# A nanobody against a Bacillus sigma factor

Let's begin with an arginine. It sits on a helix of our target, a sigma-70 family RNA polymerase sigma factor from Bacillus, and it offers a binder both a positive charge to pair with and a long stalk to lean against. Around it lie hydrophobic side chains and more basic ones.

Here is the target: LEQSAISIQQGDIELQNALIEQYKPFVAKTVSSVCNRYIDEKDDEFSIGLIAFNEAIEKYSAEKGNSLLAFAELIIKRKVIDYIRKEARNAPT

And here is our starting nanobody: QVQLVESGGGLVQPGGSLRLSCAASGFTVDDAEMAWFRQAPGKEREGVSWLLPGVDVTTYVDSVKDRFTISRHNANNTVYLQMNMLKPEDTAIYYCAAITAERPALFGDEFAYWGQGTQVTVSS

Structure prediction before any mutation:
């Protein structure tokens, strides 16, 4: 997985698309844990999570001591929480 | 003006527990992303645990999952790291860190504010 991130950072778009597709269940699970509800591909939060996963792949560095999935989990959670907090400012509640 | 002060470090035997505290001033911990980092002798500083703003969403580095728990206590503006089942490899200086205003770049160690650190030593 970490070697795949290096190849993607060097421009392997086909690998990037394949990896994103392979890890959609991971993204859905991670987003669901933040939202405390079921998340599927139709949810806006899932799309936010996919963008975050892709950014994590692009920015990952093994020298930081974390696995790619642990790093991606953090980035997904950050981005989804930011989205939720922005939506809360604009929501009726 | 922003200040983070860690405490609670010490010497503990393997399998023991410690609770680190990070007292914050100059900002409200609930509005910030709070994290613990550690640096062992001769190694690069690594992230340990993160607590995201406004909610009880946490994440951990793989090596401490199920052993460490980060929490915030808004009444005293303090963040804690409960460390259980300590191992010699947990020996390090532990630093509290914060991001207070804007979301950071999406990397884990670009925190704006840092404490001075507290030593944790796990040894027989």
């Amino acid at each position: 997985l970490e070697q795949s991130a290096i190849s993607i950072q060097q421009g392997d778009i086909e690998l990037q698309n394949a990896l994103i597709e392979q890890y959609k269940p991971f993204v859905a699970k991670t987003v669901s844990s933040v939202c405390n509800r079921y998340i599927d591909e139709k949810d806006d939060e899932f799309s936010i999570g996919l963008i975050a996963f892709n950014e994590a792949i692009e920015k990952y560095s093994a020298e930081k001591g974390n696995s790619l999935l642990a790093f991606a989990e953090l980035i997904i959670k950050r981005k989804v929480i930011d989205y939720i907090r922005k939506e809360a400012r604009n929501a009726p509640t | 003006q922003v200040q983070l002060v860690e405490s609670g470090g010490g010497l503990v035997q393997p399998g023991g527990s410690l609770r680190l505290s990070c007292a914050a001033s100059g900002f409200t911990v609930d509005d910030a992303e709070m994290a613990w980092f550690r640096q062992a002798p001769g190694k690069e500083r690594e992230g340990v645990s993160w607590l995201l703003p406004g909610v009880d969403v946490t994440t951990y580095v793989d090596s401490v999952k199920d052993r460490f728990t980060i929490s915030r206590h808004n009444a005293n503006n303090t963040v804690y790291l409960q460390m259980n089942m300590l191992k010699p490899e947990d020996t390090a200086i532990y630093y509290c860190a914060a991001i207070t205003a804007e979301r950071p770049a999406l990397f884990g160690d670009e925190f704006a504010y840092w404490g001075q650190g507290t030593q944790v030593t796990v040894s027989s």

Residues are numbered sequentially along each chain, with no antibody scheme, which makes our arginine Arg78. Every structure and outcome you'll meet here is computed, and none has been measured.

At the start, the binder's Glu33, in CDR1, forms a salt bridge with that arginine. CDR2 lies along the target's Leu74, Lys77, Ile81 and Arg85, while CDR3 reaches its Lys59, Phe71, Ile75, Arg78 and Asp82. At each step a script alters the best design so far, which we'll call the incumbent.

## Step 1: P53W and F111Y

We try P53W with F111Y, and predicted affinity falls sharply. In the incumbent, CDR2's Pro53 rests against target Arg85, and CDR3's Phe111 just grazes Arg78. The variant has no reliably modelled binding position. Tryptophan may be too bulky here, but we can't separate the two changes, and we keep neither.

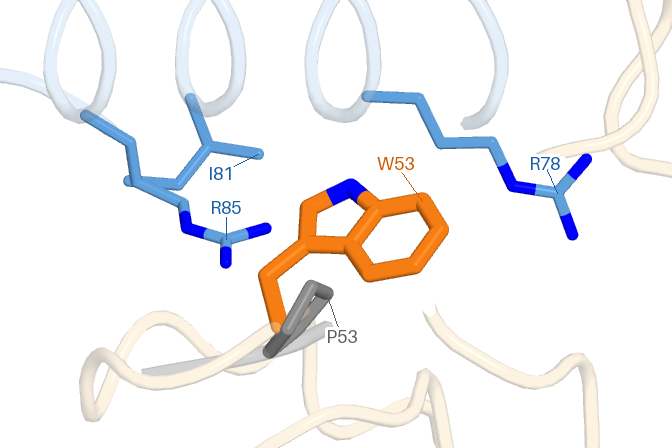
P53W near target Arg78, Ile81 and Arg85, with the old side chain gray, the new one orange and target residues blue. The close-ups each come from a single predicted structure, whose polar contacts are dashed; the discussion ignores those that don't recur across predictions.

## Step 2: D109S

With D109S, predicted affinity decreases, so the incumbent stays. Asp109, in CDR3, has no consistent partner on the target, and the variant can't be placed with confidence. The contacts don't explain this, although giving up a negative charge near a basic surface could matter.

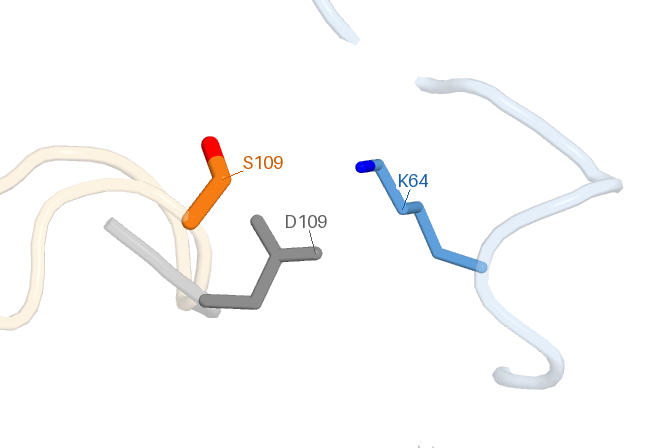
D109S, laid onto the earlier design's pose, with target Lys64.

## Step 3: G108E and D109Q

G108E and D109Q together bring a large fall in predicted affinity, and both are dropped. CDR3's Gly108 only brushes target Arg78 beforehand, Asp109 holds nothing steadily, and no dependable complex emerges afterward. Moving the acid one position along the loop evidently doesn't preserve what the original pair provides.

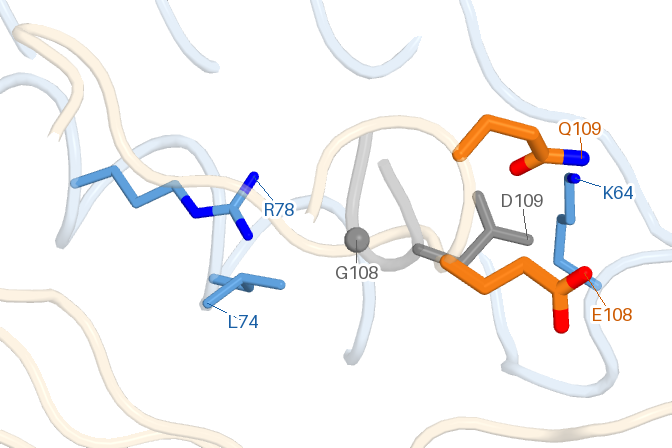
G108E and D109Q, laid onto the earlier pose, with target Lys64, Leu74 and Arg78.

## Step 4: P53R and F107L

Next come P53R and F107L, and predicted affinity falls. Replacing Pro53 puts a positive charge where the binder meets target Arg85, while CDR3's Phe107 gives up the ring that lies against target Lys59 and Phe71. Either could hurt, but the new arrangement is too uncertain to tell. We keep the incumbent.

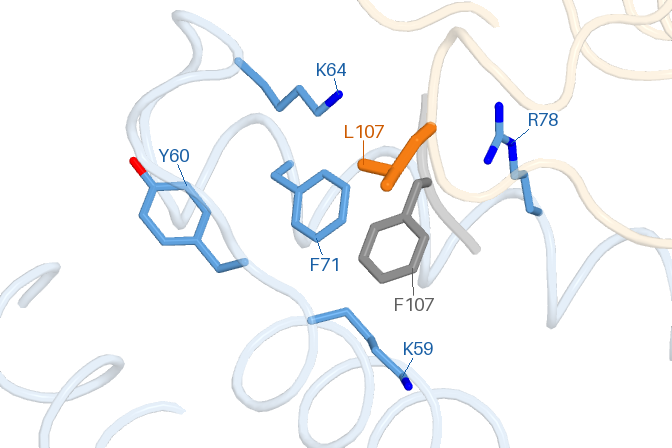
F107L, laid onto the earlier pose, with target Lys59, Tyr60, Lys64, Phe71 and Arg78.

## Step 5: E33N and F107S

Pair E33N with F107S, and predicted affinity decreases. Neutral asparagine can't reproduce Glu33's salt bridge to target Arg78, and serine offers little of Phe107's packing surface. Both are plausible costs, though we have no trustworthy structure to check them against. Neither change is kept.

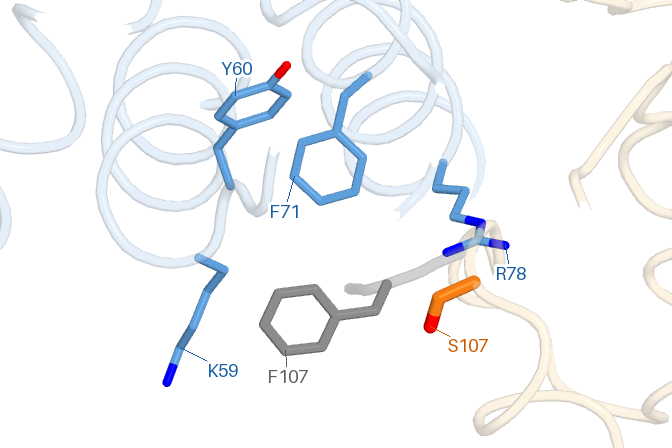
F107S, laid onto the earlier pose, with target Lys59, Tyr60, Phe71 and Arg78.

## Step 6: R103K and F107V

Under R103K and F107V, predicted affinity falls steeply, and the incumbent stands. CDR3's Arg103 makes a hydrogen bond to the backbone of target Arg78 and a salt bridge to Asp82. Lysine keeps the charge without arginine's shape, and valine lacks Phe107's reach. With the variant's placement unresolved, we can't apportion the loss.

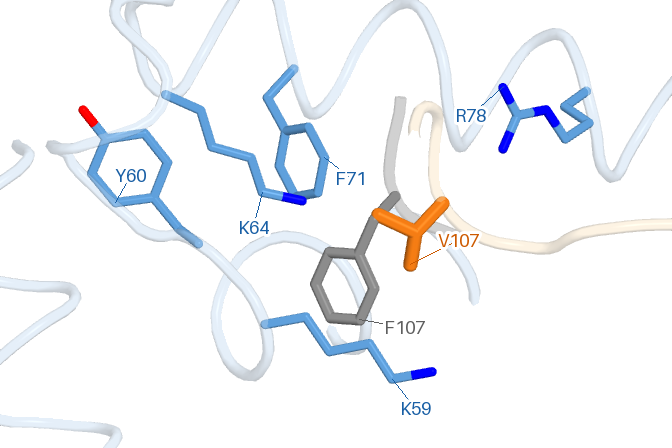
F107V with target Lys59, Tyr60, Lys64, Phe71 and Arg78.

## Step 7: T58Y

Now take T58Y alone: predicted affinity decreases, so threonine stays. Thr58, in CDR2, hydrogen-bonds to target Lys77 through its own backbone, which tyrosine could in principle do too. Yet the variant yields no convincing complex, and the contacts leave the reason open.

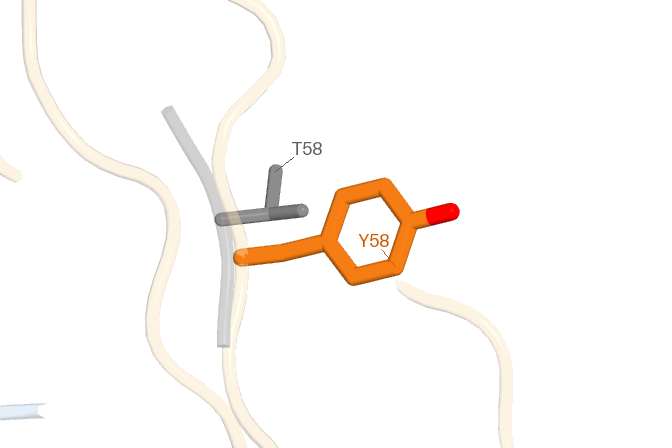
T58Y, with no target residue near enough to be drawn.

## Step 8: V55P

With V55P, predicted affinity rises, and we have a new incumbent. This CDR2 position sits against target Ile81 both before and after, one hydrophobic side chain on another. Since the partner is the same, the gain may come from the way proline shapes the loop.

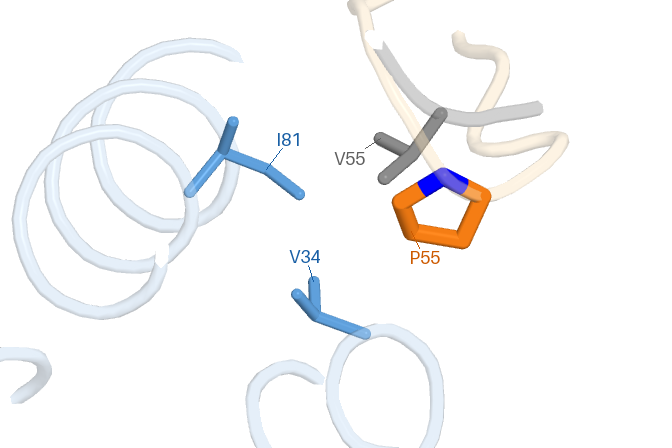
V55P with target Val34 and Ile81.

## Step 9: E102P and L106P

We put E102P and L106P into CDR3, and predicted affinity increases, so both carry forward. Glu102 only skims target Arg89, and Pro102 has no regular partner. Pro106 retains leucine's packing against target Ile75 and Lys79 and its backbone hydrogen bond to Arg78, though it stops packing on that arginine.

Elsewhere, the binder's Lys65 loses its salt bridge to target Glu73, and Phe107 leaves target Glu55. So new contacts don't explain the gain. Perhaps a stiffer loop does, through either proline or both.

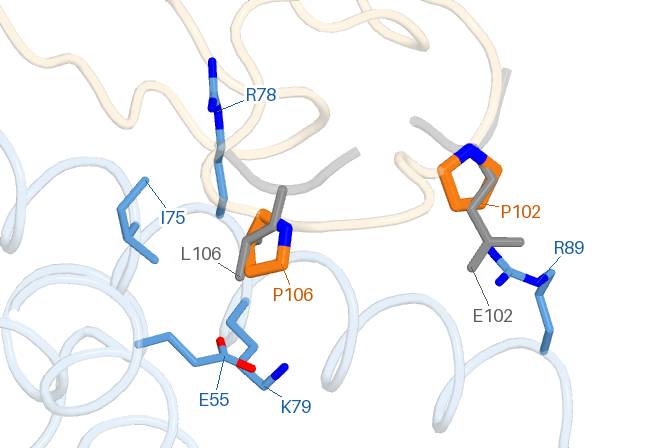
E102P and L106P with target Glu55, Ile75, Arg78, Lys79 and Arg89.

## Step 10: F111I

After F111I, predicted affinity falls, and we keep phenylalanine. Its faint touch on target Arg78 disappears with isoleucine, which seems a small loss, so the ring may also support CDR3 itself. Notice that binder Lys65 regains its salt bridge to target Glu73 without rescuing the design.

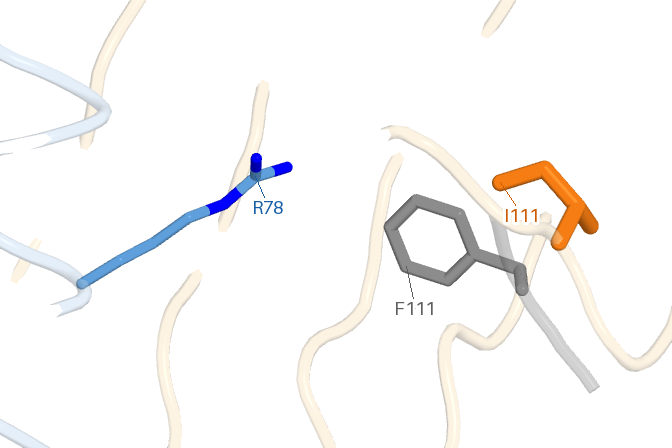
F111I with target Arg78.

## Step 11: P53S and F107G

Combining P53S with F107G produces a large decrease in predicted affinity. Ser53 trades proline's packing against target Ile81 and Arg85 for a hydrogen bond to Arg85, and binder Pro55 loses Ile81 too. Where Phe107 presses on target Lys59 and Ile75, glycine merely brushes Phe71, Ile75 and Arg78. Thinner packing in both loops is the likely cost, and we discard the pair.

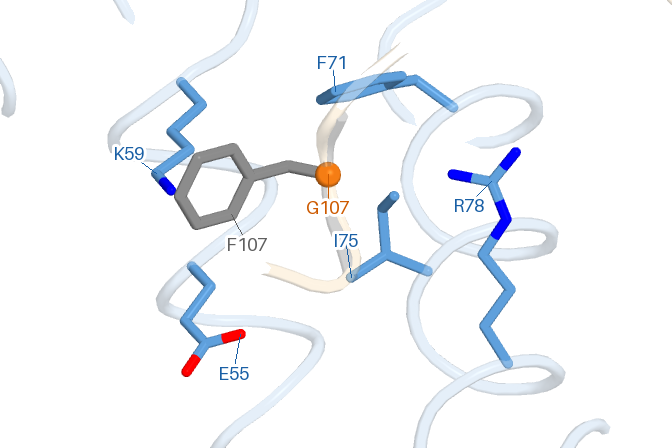
F107G with target Glu55, Lys59, Phe71, Ile75 and Arg78.

## Step 12: R103W

The change here is R103W, and predicted affinity falls a long way. In this incumbent, Arg103 lies against target Arg78, positive beside positive, so you might expect a neutral ring to help. Tryptophan does pack there. But binder Pro53 and Pro55 come off target Ile81 as Val57 moves onto it, and framework Asp62 loses its backbone hydrogen bond to target Asn66. That suggests a wider shift in the fit. Arginine stays.

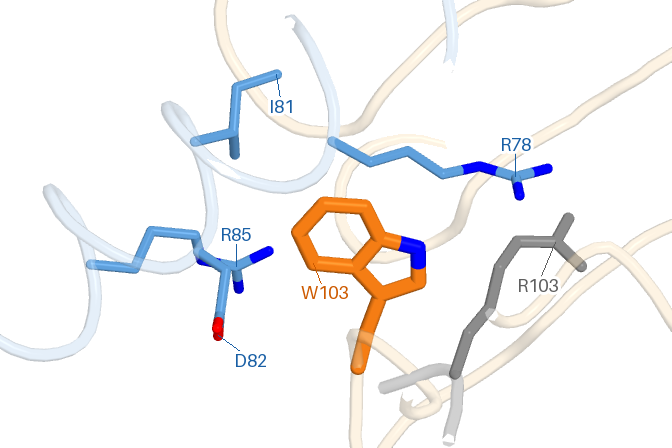
R103W, with the old binder laid onto the new pose, near target Arg78, Ile81, Asp82 and Arg85.

## Step 13: L52W and P53F

When L52W and P53F enter CDR2, predicted affinity decreases dramatically, and both are rejected. Leu52 nestles among target Lys77, Arg78 and Ile81, with Pro53 against Ile81 and Arg85. Adjacent large rings may overcrowd that space, although no well-defined complex is available to show it.

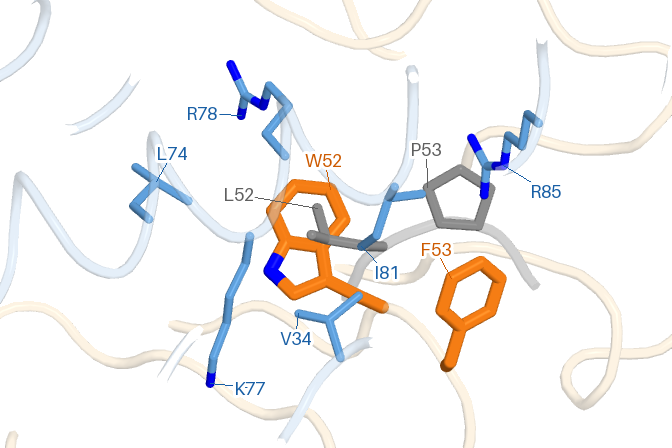
L52W and P53F with target Val34, Leu74, Lys77, Arg78, Ile81 and Arg85.

## Step 14: P55Y and G108N

We try P55Y with G108N, and predicted affinity rises, making this the incumbent. Pro55 reaches only target Ile81, whereas tyrosine's broad ring covers Ile81, Ile84 and Arg85. Asn108 keeps glycine's backbone hydrogen bond to target Arg78. Meanwhile, binder Val57 picks up Ile81, and binder Asp109 gains a salt bridge with Arg78. Wider packing and better charge pairing could both contribute, so neither change gets sole credit.

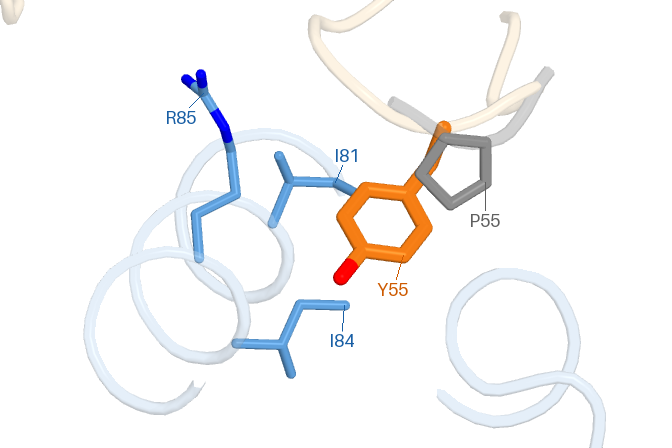
P55Y with target Ile81, Ile84 and Arg85.

## Step 15: V57F and F107Y

With V57F and F107Y, predicted affinity decreases. In CDR2, Phe57 keeps target Val34 and Lys77 but loses Ile81. Tyr107 keeps target Lys59 and exchanges Ile75 for Glu55.

Other contacts appear, including binder Tyr55 on target Val34. However, Tyr55 leaves target Ile84, Leu52 leaves target Arg78, and Thr58 loses its hydrogen bond to target Lys77. The larger side chains seem to loosen the fit along the helix, and we take neither.

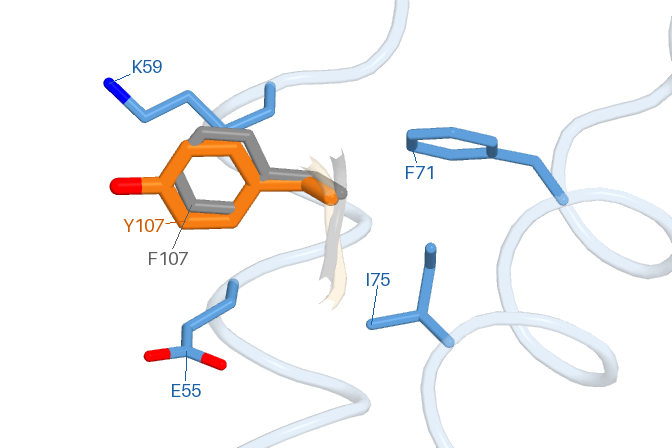
F107Y with target Glu55, Lys59, Phe71 and Ile75.

## Step 16: E33Q and N108W

Bring in E33Q and N108W, and predicted affinity falls heavily. Both original residues engage target Arg78, Glu33 by charge and Asn108 through its backbone. Glutamine removes the charge, and tryptophan may distort the loop. These remain inferences, since the variant's position is uncertain. The incumbent holds.

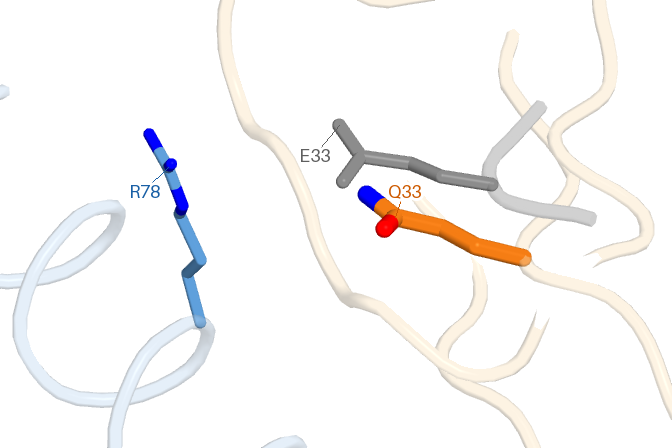
E33Q with target Arg78.

## Step 17: L52V

For L52V alone, predicted affinity decreases, so leucine remains. Valine still touches target Ile81 but no longer reaches Lys77 or Arg78, and the binder's Pro53 and Val57 both lose Ile81. Leucine's extra length apparently helps seat its neighbours as well as itself.

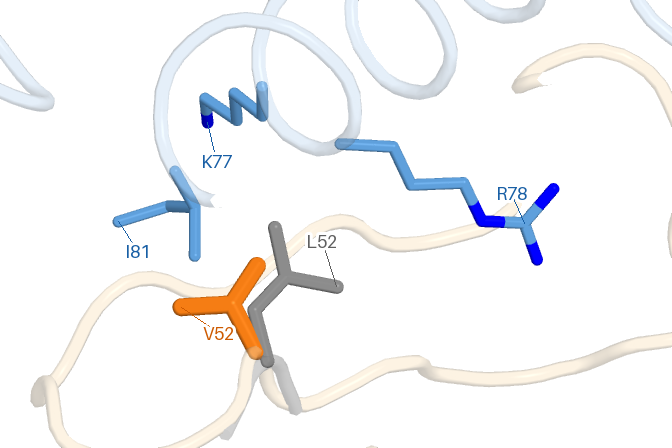
L52V with target Lys77, Arg78 and Ile81.

## Step 18: T58I and R103D

T58I and R103D give a steep fall in predicted affinity, and neither is carried forward. Ile58 preserves the backbone hydrogen bond to target Lys77. Asp103, despite its complementary charge, makes no lasting contact with target Arg78, and binder Asn108 loses its hydrogen bond to that arginine. Phe107 gains target Glu55 and Phe71, which hints that CDR3 has shifted, though we can't blame either change alone.

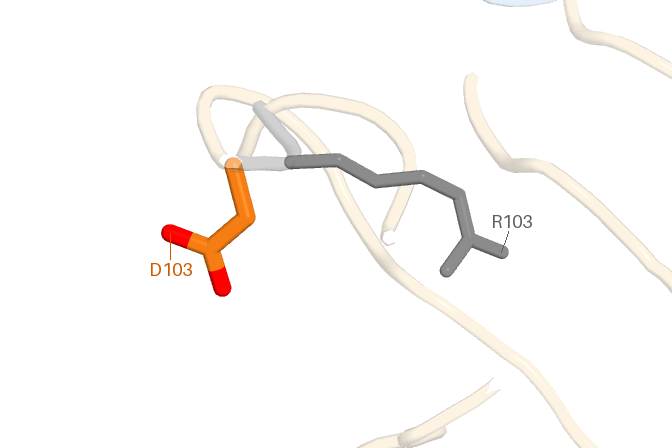
R103D, with the old binder laid onto the new pose and no target residue close enough to be drawn.

## What this target wants from a binder

Our best design is the one from step 14. It carries V55Y, E102P, L106P and G108N relative to the start, its modelled interface is confident, and its predicted affinity is far higher.

Here is its sequence: QVQLVESGGGLVQPGGSLRLSCAASGFTVDDAEMAWFRQAPGKEREGVSWLLPGYDVTTYVDSVKDRFTISRHNANNTVYLQMNMLKPEDTAIYYCAAITAPRPAPFNDEFAYWGQGTQVTVSS

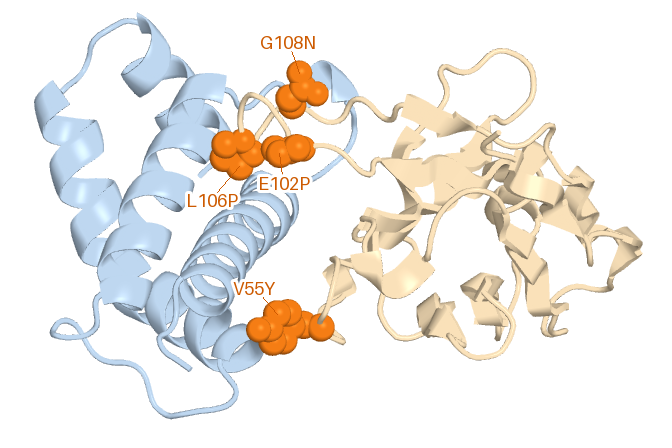
The whole final complex, with the target pale blue, the binder pale orange and side chains that differ from the start as orange spheres.

So we come back to the target's Arg78. The predictions favor surrounding it with acids at binder positions 33 and 109 and backbone hydrogen bonds from 106 and 108. They also favor keeping the binder's Arg103 beside it, despite the like charge, and they support prolines at 102 and 106, tested only together.

Around the target's Ile81, they favor closely fitted packing from CDR2: leucine at 52, proline at 53, valine at 57 and a broad tyrosine ring at 55. In CDR3, they prefer Phe107, against target Lys59 and Ile75, though it is never replaced on its own. Binder Trp50 and Thr59 cover target Leu74, and framework Val61 and Asp62 meet the target loop holding Asn66 and Ser67, but those positions go untested.

What should you avoid? The predictions go against designs that neutralize the binder's Glu33 or Asp109, shorten Leu52, or put large rings at 52, 53, 57, 58 or 103, bearing in mind that many of those changes come in pairs. And be careful with residues such as the binder's Phe111: a side chain can scarcely touch the target and still matter to predicted affinity.